Edits to a minibinder against ribosomal protein uL22

The target was the bacterial large ribosomal subunit protein uL22.

Target sequence: MLKESKCQVKFIRQSPYKVRFVLDSVRGKKVNYALSSLNFSNKKAAVFIQKALNSAVSNFSQANENFDSDLLYVKEAFVDEGPKIKRFRPRAMGRASKILKRTSHLTVVVGEKGK

Starting binder: SYKKLKKKATKAAKKFLKLYVKGKKGKAKKFLIKFLNKLSFSDMKKLYAIAYITFLKEIQKVKKDKKLYKIYKKAMKKYIKIFNKVFKEKEAKQ

In silico complex, binder last:
């Protein structure tokens, strides 16, 4: 029986700052709160965090058939900086400017309180 | 109370799934909309996670049946779509 389940979502095309902003609102919270909060959020980052949280909860469910969902919580949640992606934006007179798009690696760990 | 809501939400999610799997998708939708419309906005906010986890547990029970697993996942997606629509309608009335 696993005490926790983890999911990583890598190469998120959003800056670590933007992902952390939303992640901070659900870190340490009950999964029931986090699932609802992310589903009703209008933030772009919520989609990626919801994907990670859904996968972590699903992994926990697969490993632990008899768990109390009301005791599930976001045990750990953090964002690492991923590689920067080179992009070109069209500019006047046939030019293109180089931009570096930041990416993120998101980790979400769920556990059952009291275990 | 939360315990009463959890029981009702779990039962409703399982009934929706049962109807959907039987091919009675219209009946499943009608049942769910009626159930959700009876809930307060506060209760409906609490219900999302209960229903989501109920579906995850039911999907796990059928993971070895590839066809049924796919149907259960589709049912969950349909449930969430209907839920979010009713939720937005209730939210606008606050």
């Amino acid at each position: 029986m696993l005490k926790e389940s983890k999911c990583q979502v890598k190469f998120i095309r959003q800056s670590p700052y933007k992902v952390r902003f939303v992640l901070d609102s659900v870190r340490g919270k009950k999964v029931n709160y986090a699932l609802s909060s992310l589903n009703f959020s209008n933030k772009k980052a919520a989609v990626f965090i919801q994907k990670a949280l859904n996968s972590a909860v699903s992994n926990f469910s697969q490993a632990n058939e008899n768990f109390d969902s009301d005791l599930l919580y976001v045990k750990e949640a953090f964002v690492d900086e991923g590689p920067k992606i080179k992009r070109f934006r069209p500019r006047a007179m046939g030019r293109a400017s180089k931009i570096l798009k930041r990416t993120s690696h998101l980790t979400v760990v769920v556990g059952e309180k009291g275990k | 109370s939360y315990k009463k809501l959890k029981k009702k939400a779990t039962k409703a999610a399982k009934k929706f799934l049962k109807l959907y799997v039987k091919g009675k998708k219209g009946k499943a939708k009608k049942f769910l909309i009626k159930f959700l419309n009876k809930l307060s906005f506060s209760d409906m906010k609490k219900l999302y996670a209960i229903a989501y986890i109920t579906f995850l547990k039911e999907i796990q029970k059928v993971k070895k049946d590839k066809k049924l697993y796919k149907i259960y996942k589709k049912a969950m997606k349909k449930y969430i779509k209907i839920f979010n629509k009713v939720f937005k309608e209730k939210e606008a009335k606050q």

All structures and binding effects described here came from computation rather than from measurement.

1. The first candidate was I53L+K57R+F87P. In the binder's third helix, Ile53 lay against target Leu35, Phe67 and Ser69, while Lys57 touched Phe67 and hydrogen-bonded to its backbone; Phe87, in the fourth helix, met target Phe40. The candidate ranked about level with the start, which remained the running best. Leu53 lost Phe67, Arg57 lost the hydrogen bond, and Pro87 still reached Phe40. Gains elsewhere, including a salt bridge from binder Lys63 to target Glu65, may have offset the losses.

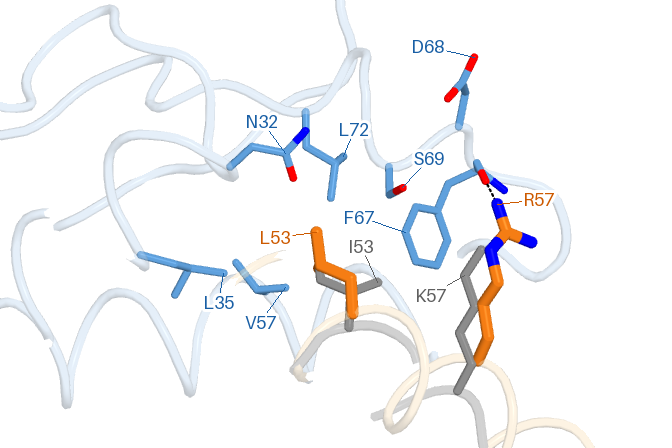
I53L and K57R near target Leu35, Phe67 and Ser69, with old side chains gray, new ones orange and target residues blue. Here and below, any dashes link polar atoms that lie close in one sampled model; the text goes by what most predictions agree on, which may be fewer bonds.

2. Q60W replaced a third-helix glutamine that rested against target Gln62. The predicted effect was negative, and the edit was dropped. Trp60 touched the same residue and found no new partner, suggesting that a bulky ring had little to offer beside this polar patch.

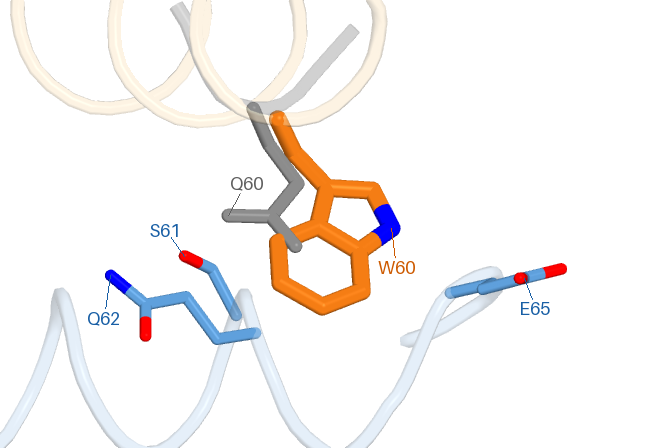
Q60W beside target Ser61, Gln62 and Glu65.

3. F87Y added a hydroxyl to the binder ring that lay on target Phe40. This candidate ranked better and became the running best. Tyr87 kept the contact, and elsewhere binder Gln60 gained a hydrogen bond to the backbone of target Gln62. Tyrosine may have preserved the aromatic pairing while presenting a more polar edge to water, although the hydroxyl had no evident target partner.

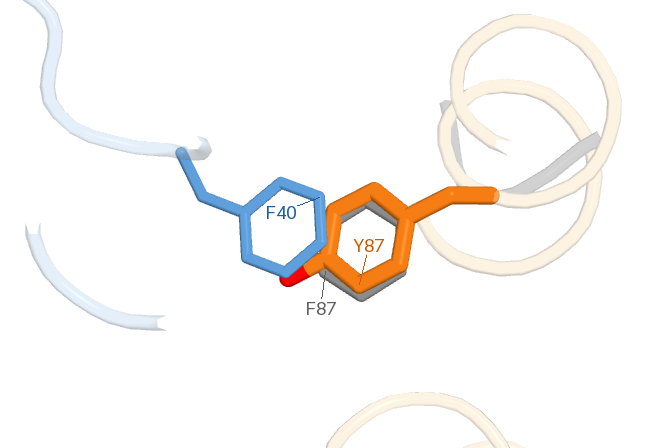
F87Y beside target Phe40.

4. Q60A shortened the glutamine that now both touched target Gln62 and bonded to its backbone. The candidate was superior by the score, and the edit was carried forward. Ala60 still touched Gln62, and binder Lys63 took over the backbone hydrogen bond. A small, helix-favoring residue probably let the surfaces settle together, consistent with the poorer showing of tryptophan.

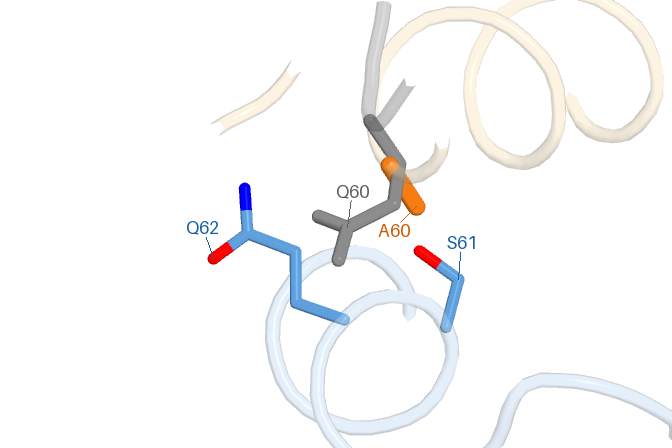
Q60A beside target Ser61 and Gln62.

5. K57R, this time alone, changed the binder lysine that lay along target Phe67 and bonded to its backbone. It ranked worse than the running best, so lysine stayed. Arg57 made both of the same interactions, and the contacts therefore did not explain the decline.

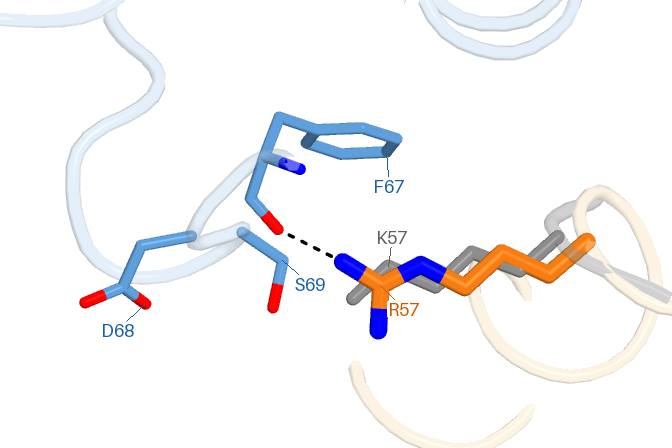
K57R beside target Phe67, Asp68 and Ser69.

6. A49V enlarged a third-helix alanine that sat against target Asn32 and Leu35. The predicted effect was strongly negative, and the edit was rejected. The binder could no longer be placed on the target with confidence. The helices presumably approached too closely here to admit a branched side chain, and valine also suits a helix less well than alanine.

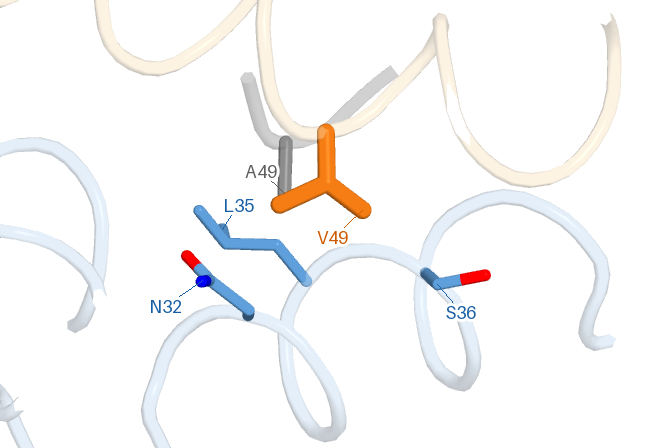
A49V beside target Asn32, Leu35 and Ser36.

7. Y2I+Y48D+Y52F replaced three binder tyrosines. Tyr2, in the first helix, touched and hydrogen-bonded to target Asp70. In the third helix, Tyr48 covered target Leu35, Asn39 and Phe40 and bonded to Asn39, while Tyr52 met Leu35 and bonded to Asn54. The candidate was far inferior by the score and was discarded. No reliable model of the complex emerged. Placing a charge against a partly hydrophobic surface and removing the hydroxyls at positions 2 and 52 could each have been costly, but their shares could not be separated.

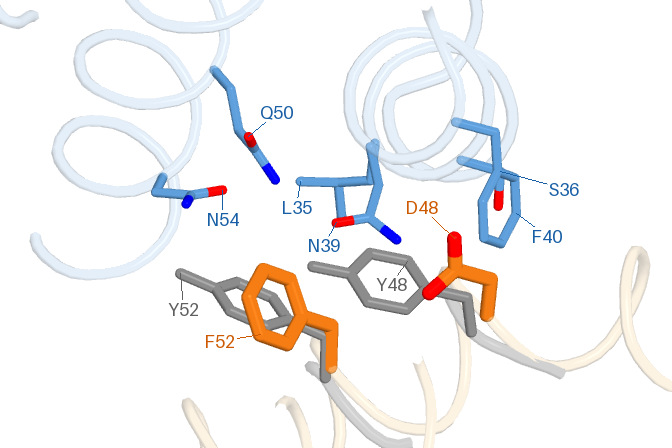
Y48D and Y52F, overlaid on the earlier design's pose, near target Leu35, Asn39, Phe40 and Asn54.

8. K45L+Y48I+Y69N altered two residues in the third helix and one in the fourth. Binder Lys45 had a backbone hydrogen bond with target Ser36, Tyr48 made the contacts just described, and binder Tyr69 bonded to target Gln62. The candidate ranked better, and all three edits entered the running best. Leu45 only grazed Ser36 and Phe40, Ile48 lay against Ser36, Asn39 and Phe40, and Asn69 had no persistent partner. Binder Tyr52 traded its hydrogen bond to Asn54 for one to Asn39 and also reached Gln50, while Ala49 lost Leu35 and Ile53 lost Phe67. The smaller residue at 48 may have made room for Tyr52, though no single edit could be credited.

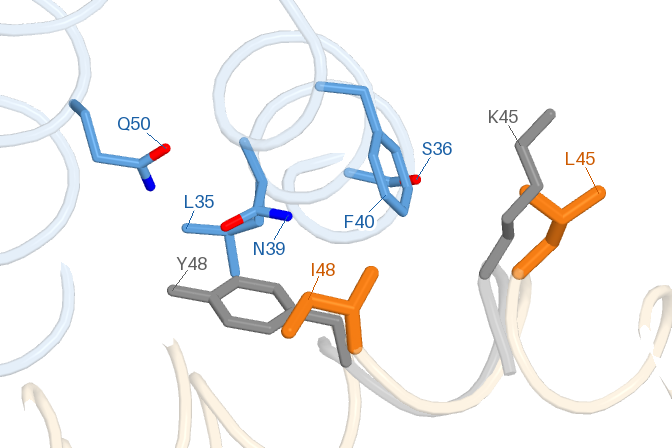
Y48I and K45L near target Ser36, Asn39, Phe40 and Gln50.

9. Y2R+K63D+Y87F changed the binder tyrosine bonded to target Asp70, the loop lysine bonded to target Gln62, and the tyrosine on target Phe40. The predicted effect was negative, and none was retained. Arg2 made no lasting contact despite the nearby acid, whereas Asp63 and Phe87 kept their partners. Losing the Asp70 contact and undoing the earlier gain at position 87 were both plausible causes.

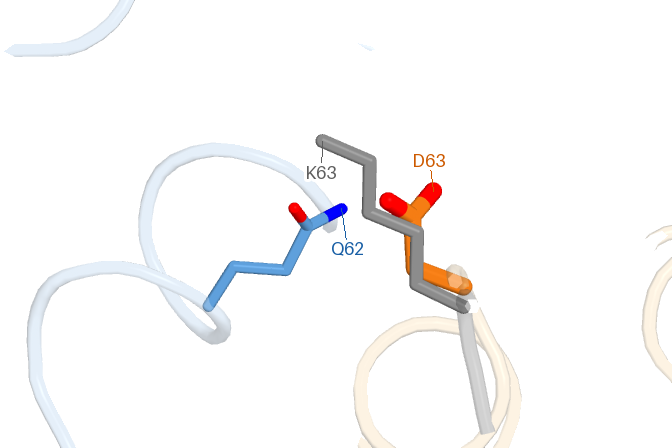
K63D beside target Gln62.

10. Y87M put a flexible chain in place of the binder ring on target Phe40. It ranked far worse, leaving the running best unchanged. Met87 still touched Phe40, so contact alone was not enough. A rigid ring may fit that phenylalanine better; even proline had been tolerated, although only alongside other edits.

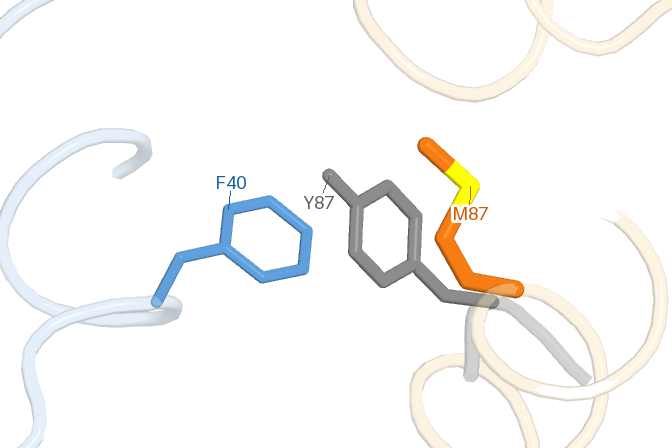
Y87M beside target Phe40.

11. M76R replaced a fourth-helix methionine that only brushed target Asn54. By the score the candidate was far inferior, and methionine stayed. Arg76 found no stable target partner, and although binder Tyr52 gained a hydrogen bond to Gln50, Ile48 lost Phe40, Ile53 lost Leu35, and Leu56 lost its backbone bond with Ser58. These scattered losses suggested that methionine supported the third helix from within the binder, a role poorly suited to a charged residue.

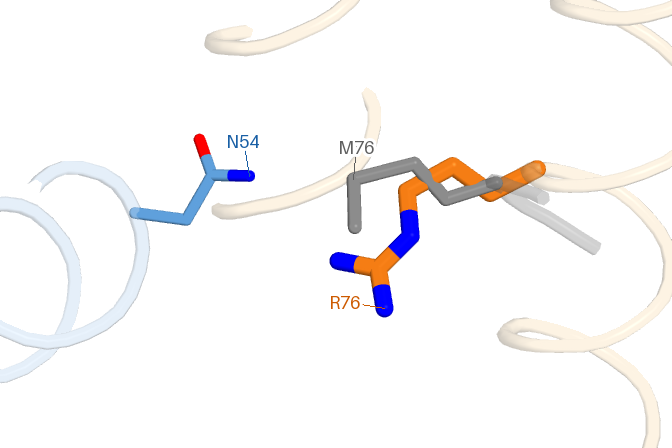
M76R near target Asn54.

12. K6Y exchanged the first-helix lysine that formed a salt bridge with target Asp70. The candidate ranked worse and was set aside. Tyr6 made only a glancing contact with target Ser69, and binder Tyr2 lost its hold on Asp70 as well. The charge pair had probably kept the first helix positioned over this acidic spot.

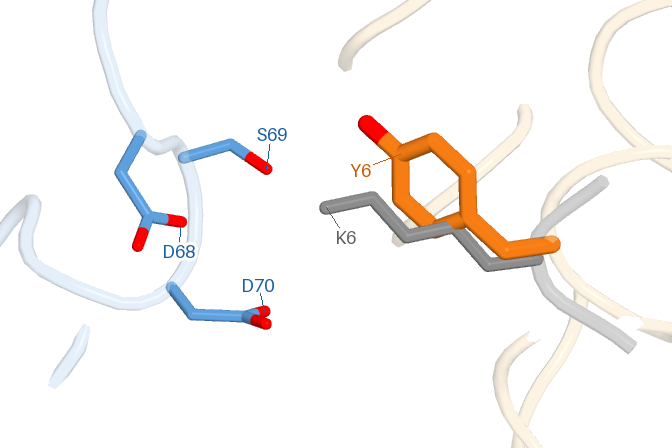
K6Y beside target Asp68, Ser69 and Asp70.

13. A60V enlarged the binder alanine that now touched target Ser61 and Gln62. The predicted effect was roughly neutral, and alanine was kept. Val60 additionally reached Ser58, but binder Leu56 lost its contact and backbone hydrogen bond with that serine. The site appeared to accept a modest increase in size, with one contact traded for another.

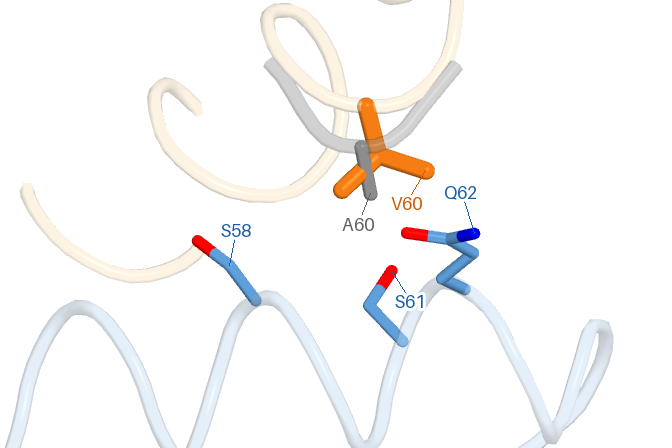
A60V beside target Ser58, Ser61 and Gln62.

14. A49L lengthened the binder alanine resting on target Asn32. The candidate ranked far worse and was not adopted. As with valine, the predicted arrangement of the complex became unreliable. Since leucine forms helices readily, crowding was the likelier explanation for both results.

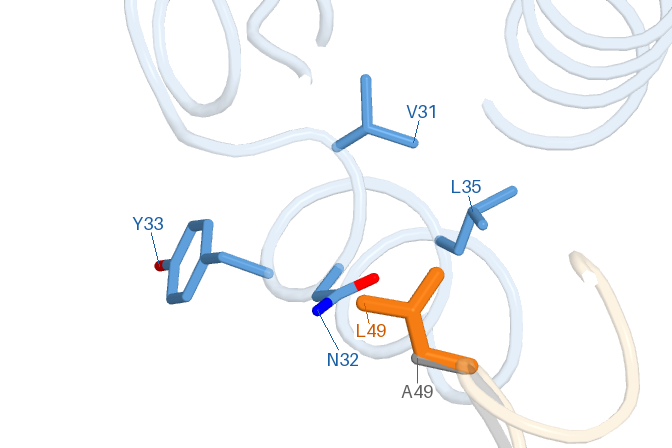
A49L, overlaid on the earlier design's pose, near target Val31, Asn32, Tyr33 and Leu35.

15. K63E reversed the charge of the binder loop residue that touched and hydrogen-bonded to target Gln62. The candidate was neither superior nor inferior by the score, and lysine remained. Glu63 preserved both interactions, as aspartate had. A glutamine amide can donate or accept hydrogen bonds, which probably made either charge acceptable.

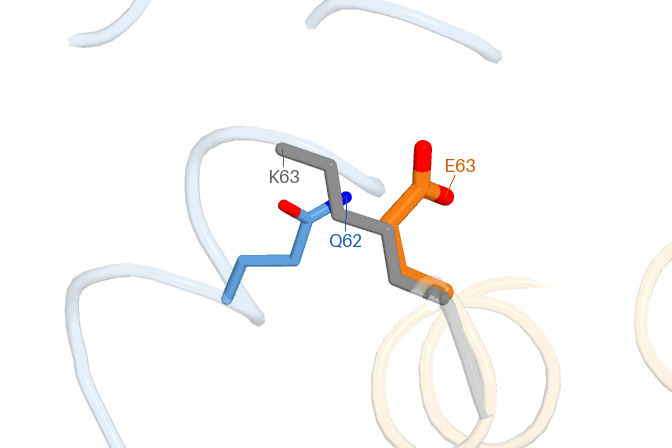
K63E beside target Gln62.

16. K57G removed the binder side chain lying along target Phe67. The predicted effect was strongly negative, and the running best stood. Gly57 left Phe67 uncovered and scarcely reached Ser61, while binder Ala60 lost its own contact with Ser61. Lysine's hydrocarbon stem had likely supplied useful packing, and glycine may also have loosened the helix.

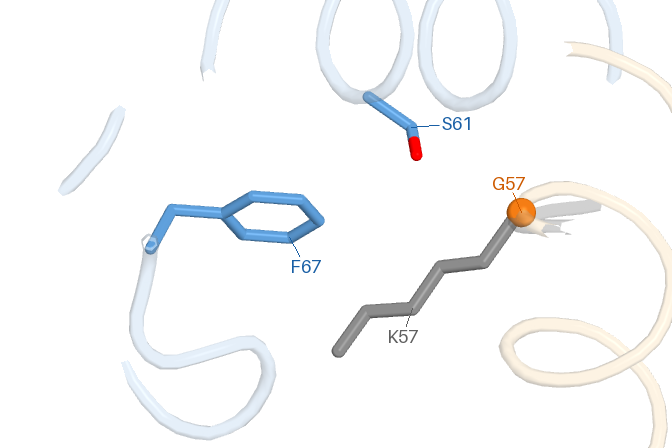
K57G near target Ser61 and Phe67.

The best design overall was candidate 8, which carried K45L+Y48I+Q60A+Y69N+F87Y relative to the start. It ranked far better than the starting binder, and its interface was predicted with confidence.

Final binder: SYKKLKKKATKAAKKFLKLYVKGKKGKAKKFLIKFLNKLSFSDMLKLIAIAYITFLKEIAKVKKDKKLNKIYKKAMKKYIKIFNKVYKEKEAKQ

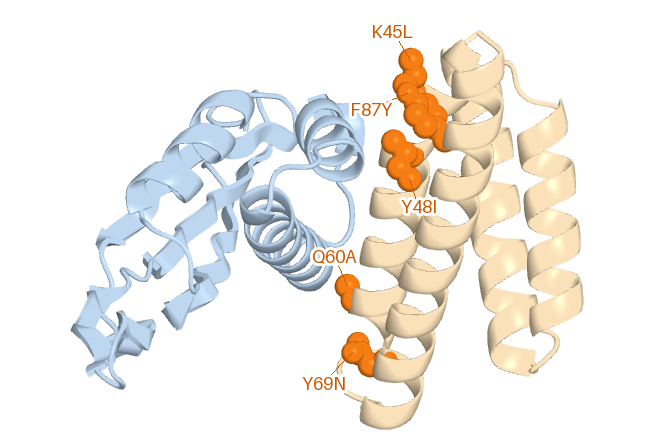
The whole final complex, with the target pale blue, the binder pale orange and side chains that differ from the start as orange spheres.

The predictions favored a binder whose third helix fitted closely against the target. Binder Ile48, Tyr52, Ile53 and Leu56 provided a largely hydrophobic face over target Leu35, Phe40, Val57 and their polar neighbors, with Tyr52 and fourth-helix Asn84 hydrogen-bonding to target Asn39. Binder Phe83 and Tyr87 also met Phe40, and tyrosine was preferred at 87. Alanine was favored at binder position 49, a small residue at 60, lysine at 57 against target Phe67, and methionine at 76 in an apparently supporting role. Binder Tyr2 and Lys6 together engaged target Asp70, while position 63 accepted a polar side chain of either charge. The same predictions argued against larger residues at 49, tryptophan at 60, glycine or arginine at 57, arginine at 76, methionine at 87, and giving up the salt bridge at 6.